Target, a bacterial nitrogenase-associated protein: MANVIFYEKPGCINNTKQKALLLEAGHQVDARSLLTTPWTPETLRPFFGCLPVAQWFNPTAPRVKSGEILPSELDEETALALMIAEPILIRRPLIQVDDIFKVGFDRENIKMWIGLNSAETTSQDLETCPRTM

Starting nanobody (VHH): EVQLVESGGGLVQPGGSLTLSCAASGFTSDSDFSAWYRQAPGKKRELVAAITNYGNTGYMDSVKGRFTISRDNAKNSVYLQMNSLRAEDTAVYYCARLRLGGRNKGSWGQGTLVTVSS

Backbone model:
């Protein structure tokens, strides 16, 4: 059982399903709006760990889908500046438990980390919200 | 090629205000975003504020409510209004214009010094 800080896009179906999985596993979930959190480079950077910058971005964000923003071409400093100005660009969810920070919702990783019940897994990408166009 | 010139730095007392300006010349792209960074002696350069070409803004936590970034596209200029200045705001302030795609390199100004001291 963990106290999970869960940064989401409010109303996202996938984020809602992810929260349900955490609650069903007996965790406490403190859901916060990723879009209105006052991010800084220092508070945001830990969630990305050792991931390449290209994997920090929400691939369904309009400016990423259109090719206007090319995550693979950005350095860390530029990516963080963009995300602070446009939080919709941030890959969701951001998850914090104690001093451990993660981005995205990988069921096996979460299960091994803090525990989940039986996998009611679909092959769907639970990290993106289909209604975010 | 884009050339950036910062101005507006100086000495100010705590609680005072300054407006920094960043004028660009040689502009050839409409995909840039703009940011102000600062570097205090002995510290790493840090993002202060950013503004996208669509007008979305972001700020570091310690300056929210005191600093405002704005952009005047007709004048090819970006501004940082700094209010309620504190000693901790003392730094060299740099303007940057960064590209959104194709390349992650951008243009940087030479910097303008802001000193907040009684």
């Amino acid at each position: 059982m963990a106290n999970v800080i869960f940064y989401e896009k409010p109303g996202c179906i996938n984020n809602t399903k992810q929260k349900a999985l955490l609650l069903e596993a007996g965790h406490q979930v403190d859901a916060r709006s990723l879009l209105t959190t006052p991010w800084t480079p220092e508070t945001l950077r830990p969630f990305f760990g050792c991931l390449p910058v290209a994997q920090w971005f929400n691939p369904t964000a309009p400016r990423v889908k259109s090719g206007e923003i090319l995550p693979s071409e950005l350095d860390e400093e530029t990516a963080l500046a963009l995300m602070i100005a446009e939080p919709i660009l941030i890959r969701r969810p951001l998850i914090q438990v104690d001093d451990i920070f993660k981005v995205g919702f990988d069921r096996e990783n979460i299960k091994m980390w803090i525990g989940l019940n039986s996998a009611e897994t679909t092959s769907q990408d639970l990290e993106t919200c289909p209604r975010t166009m | 090629e884009v050339q950036l010139v910062e101005s507006g730095g100086g000495l100010v007392q705590p609680g005072g205000s300054l407006t920094l300006s960043c004028a660009a010349s040689g502009f050839t792209s409409d995909s840039d975003f703009s940011a102000w960074y600062r570097q205090a002696p002995g510290k790493k350069r840090e993002l202060v504020a950013a503004i996208t070409n669509y007008g979305n803004t972001g700020y570091m936590d310690s300056v929210k409510g005191r600093f405002t970034i704005s952009r005047d596209n007709a004048k090819n200029s970006v501004y940082l209004q700094m209010n309620s200045l504190r000693a901790e705001d003392t730094a060299v302030y740099y303007c940057a214009r960064l590209r959104l795609g194709g390349r992650n390199k951008g243009s940087w100004g030479q910097g303008t010094l802001v000193t907040v001291s009684s």

The site on the target includes the helical residues E77, T78, A81, L82, I84 and A85, a largely nonpolar patch, and loop residues such as E68, I69, L70 and E86. Numbering runs sequentially along each chain, not by an antibody scheme. Every structure and outcome here is a computer prediction, not a measurement.

Q: What does G to M at position 58, in CDR2, do to a starting design whose pose is too uncertain to assign contacts?

A: The candidate is expected to be a weaker binder than the start. It has no reliable pose either, so contacts cannot explain the loss.

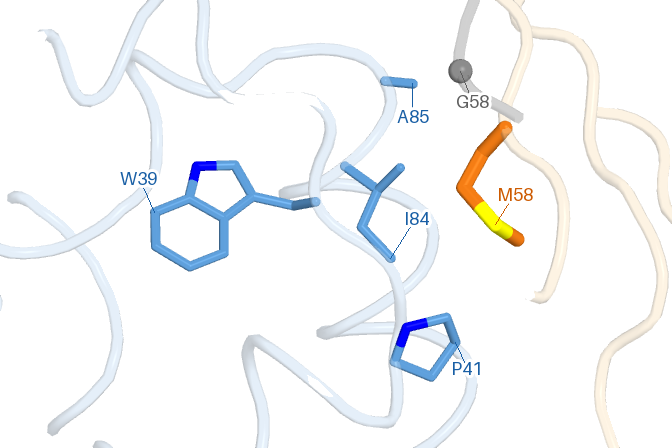
G to M at position 58, with the old residue gray, the new one orange, and target W39, P41, I84 and A85 blue. Throughout, dashed lines are the polar contacts of just the one model drawn; the text follows the consensus of the predictions, so the two can differ.

Q: How about G to P at position 102, a CDR3 glycine with no known contacts?

A: A weaker binder is expected, again without a settled pose. Proline restricts the backbone, which may not suit this loop.

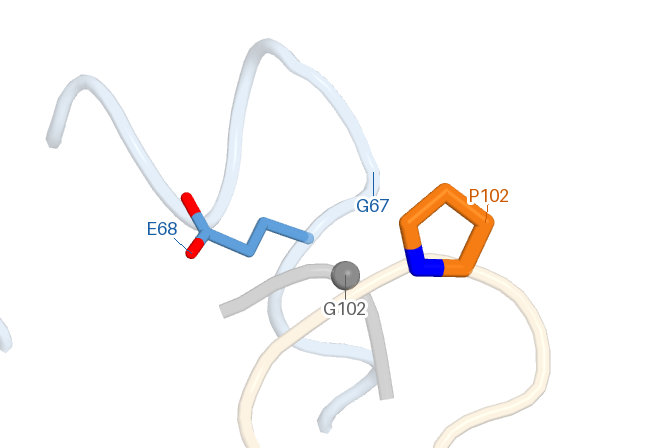
G to P at position 102, superimposed, with target G67 and E68.

Q: The partners of binder N53 in CDR2 are also unknown. What follows from N to Y at position 53?

A: This candidate is expected to bind more weakly than the start. Its placement stays uncertain, leaving the cause open.

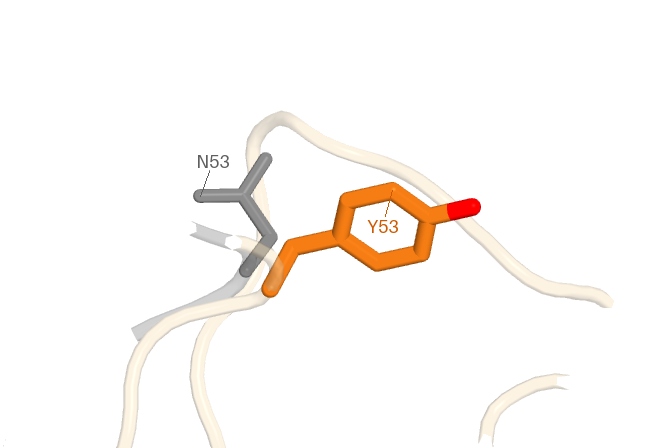
N to Y at position 53, superimposed, with no target residue close enough to draw.

Q: And Y to D at position 54, next door and likewise without assigned contacts?

A: Expected binding is weaker, and no dependable pose emerges. Trading a broad aromatic ring for a small acid may remove useful packing surface.

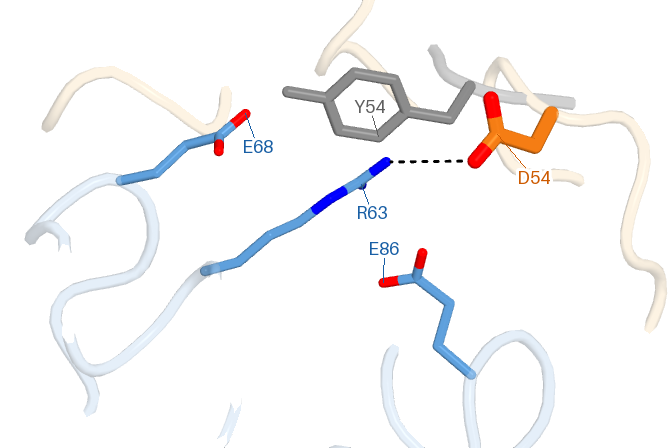
Y to D at position 54, with target R63, E68 and E86.

Q: What happens with N to H at position 56, another CDR2 residue with undetermined partners?

A: The start remains the running best, as this candidate is expected to be a weaker binder. There are no trustworthy contacts to say why.

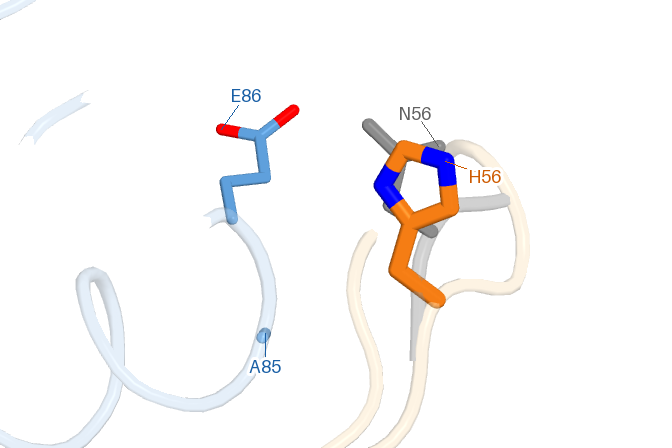
N to H at position 56, with target A85 and E86.

Q: In CDR1, binder S31 has no defined contacts. How does S to K at position 31 fare?

A: It is expected to give a stronger binder, which becomes the running best. The nanobody now takes a definite pose, yet its K31 holds no consistent contact with the target, so direct contacts do not explain the gain.

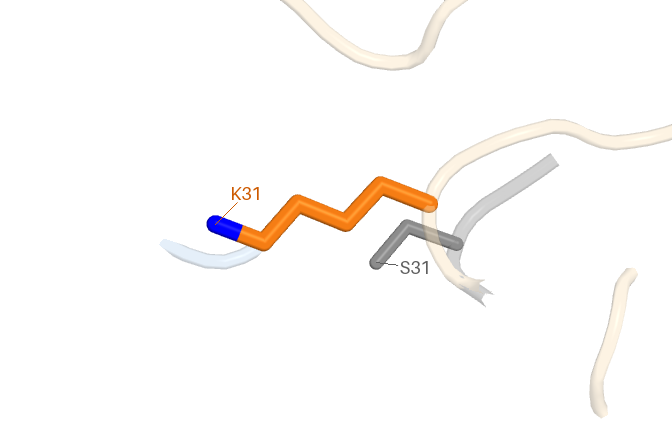
S to K at position 31, with no target residue within drawing range.

Q: Binder A50 in CDR2 grazes target A81 and A85. What does A to L at position 50 do?

A: A much weaker binder than the running best is expected, and the pose becomes uncertain. There is probably too little room for leucine against this helix.

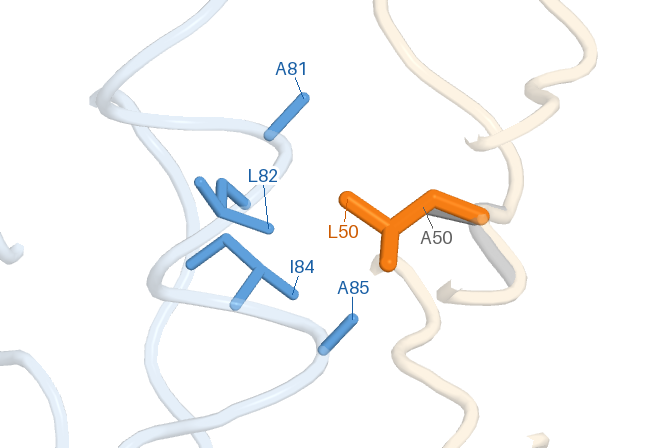
A to L at position 50, superimposed, with target A81, L82, I84 and A85.

Q: What about T to I at position 52, where the CDR2 threonine lightly touches target L82, A85 and E86?

A: This candidate is expected to bind far more weakly and cannot be placed reliably. Isoleucine adds bulk and removes a hydroxyl, and either could matter beside the target's acidic E86.

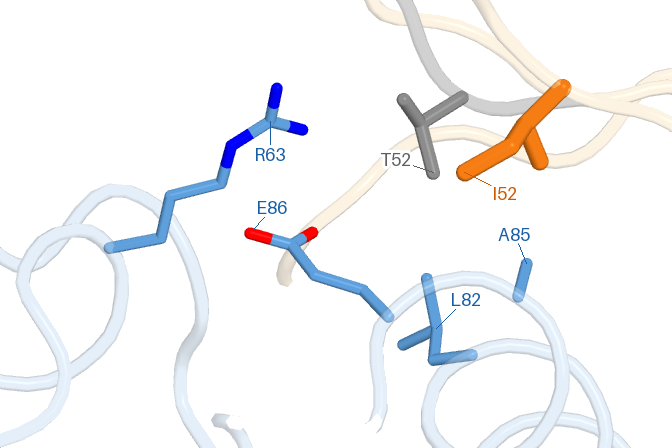
T to I at position 52, with target R63, L82, A85 and E86.

Q: Binder R99 in CDR3 brushes target L74 and T78. What comes of R to W at position 99?

A: The expectation is a weaker binder, so arginine stays. The pose is no longer clear. A flexible, positive side chain may suit this acid-rich site better than a rigid ring.

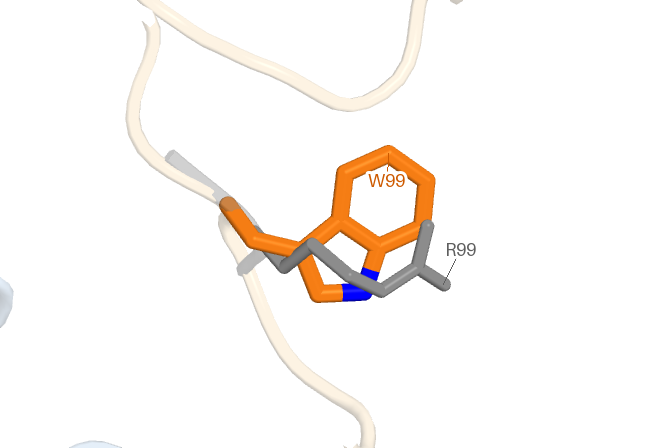
R to W at position 99, with no target residue near enough to show.

Q: Binder L98, also in CDR3, rests against target T78. How does L to S at position 98 turn out?

A: The candidate is expected to be a much stronger binder and takes over as the running best. Binder S98 only skims target T78. Farther along the loop, binder G101 gains a backbone-to-backbone hydrogen bond with target E68, while binder G102 loses its backbone hydrogen bond to target E73. The smaller residue plausibly lets CDR3 settle more favorably along the target's loop.

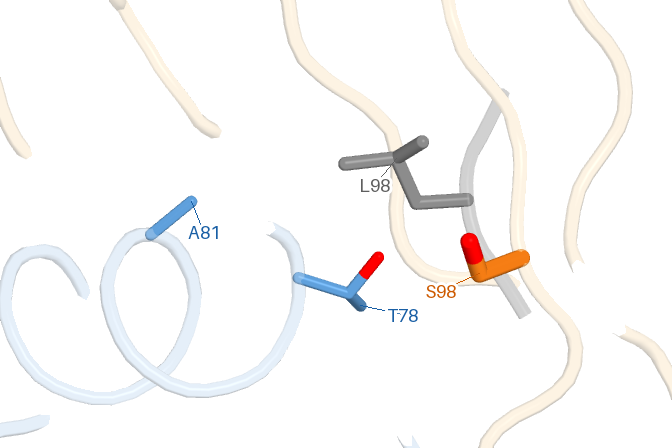
L to S at position 98, with target T78 and A81.

Q: Binder G102 now makes glancing contact with target L70 and E73. What if the change is G to W at position 102?

A: Far weaker binding is expected, with no settled pose. Since proline also lost ground here, the loop may need glycine's small size or backbone freedom.

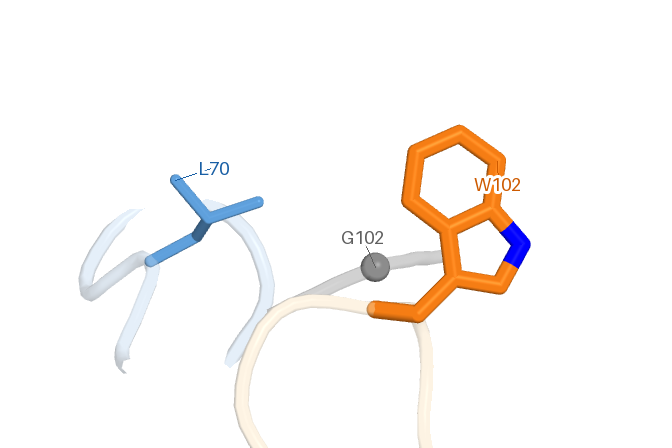
G to W at position 102, with target L70.

Q: What is the effect of Y to L at position 59, where the CDR2 tyrosine just reaches target I84?

A: A stronger binder is expected, and the change is carried forward. Binder L59 has no persistent target contact, but binder S98 gains a hydrogen bond to target T78. The benefit seems indirect, perhaps a small shift in how the nanobody sits.

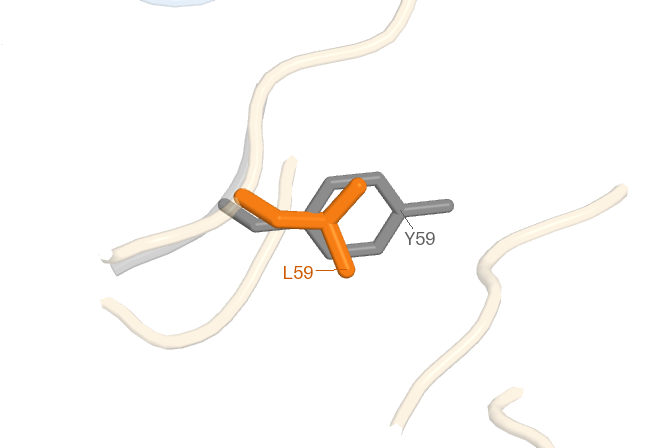
Y to L at position 59, with no target residue close enough to appear.

Q: Binder F33 in CDR1 lies against target T78, A81 and L82. What does F to S at position 33 bring?

A: This candidate is expected to be a much weaker binder than the running best. Its pose is unreliable, probably because a small polar serine cannot cover the nonpolar patch.

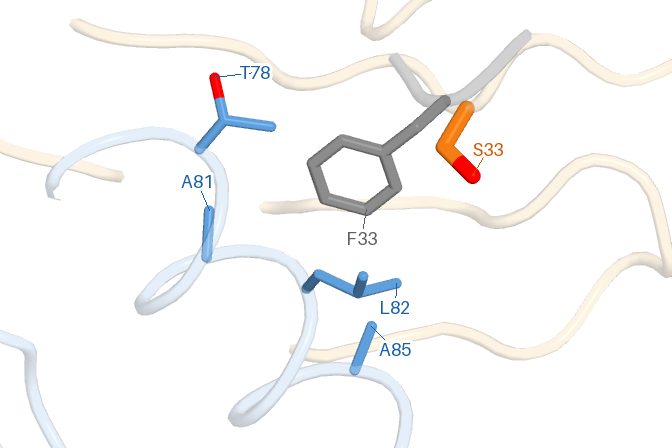
F to S at position 33, superimposed, with target T78, A81, L82 and A85.

Q: Starting from that same phenylalanine and its contacts, what about F to L at position 33?

A: Leucine is expected to make a stronger binder, and this is the new running best. Binder L33 still sits against target A81 and L82, while binder S98 now packs against target T78. Taken with the serine result, this suggests that the position needs a hydrophobic side chain, and that leucine fits more neatly than a ring.

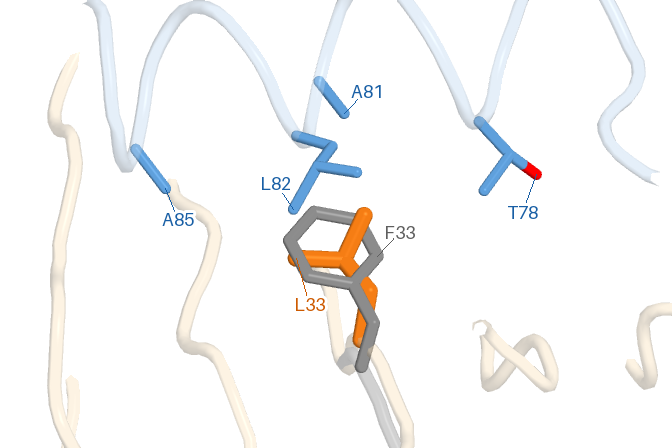
F to L at position 33, with target T78, A81, L82 and A85.

Q: Binder R103 in CDR3 has marginal contact with target E73. How does R to N at position 103 compare?

A: It is expected to bind about equally well, so the running best keeps arginine. Binder N103 makes a backbone hydrogen bond to target E73, which may merely offset lost charge attraction.

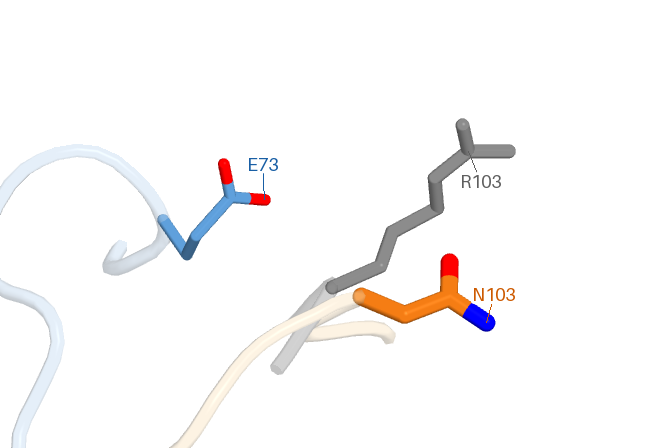
R to N at position 103, with target E73.

The best design overall combines S to K at position 31, F to L at position 33, Y to L at position 59 and L to S at position 98. It has a confidently modelled interface and is expected to be a much stronger binder than the start.

Its sequence: EVQLVESGGGLVQPGGSLTLSCAASGFTSDKDLSAWYRQAPGKKRELVAAITNYGNTGLMDSVKGRFTISRDNAKNSVYLQMNSLRAEDTAVYYCARSRLGGRNKGSWGQGTLVTVSS

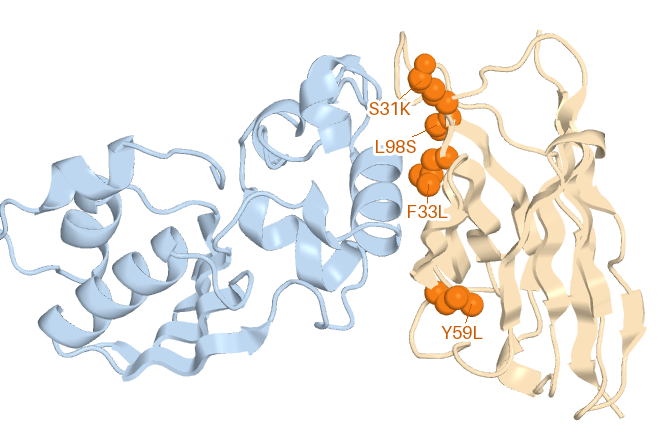
The whole final complex, with the target pale blue, the binder pale orange, and side chains that differ from the start as orange spheres.

Against this target, the predictions favor medium-sized hydrophobic side chains at the center of the site. Binder L33 covers target A81 and L82, binder L47 meets target P41 and A81, and binder L100 lies against target I69 and L82. They also favor a small polar residue at binder position 98, hydrogen-bonded to target T78, and backbone pairing of binder L100 and G101 with target L70 and E68, respectively.

The acidic rim is met by positive, polar and aromatic groups. In the final model, binder K31 rests on target E68. Binder Y54 and N56 contact target E86, with the tyrosine donating a hydrogen bond and also leaning on target R63. The framework takes part too: binder R45 forms a salt bridge with target E77, flanked by binder Y37 and W108, while binder M60 meets target T40 and I84, and binder D61 meets target P38.

Elsewhere on the binder, the predictions prefer leucine to tyrosine at 59 and favor keeping N53, Y54, N56, G58 and R99 over the single replacement tried for each. They argue against added bulk at 50 and 52, serine at 33, and proline or tryptophan in place of G102.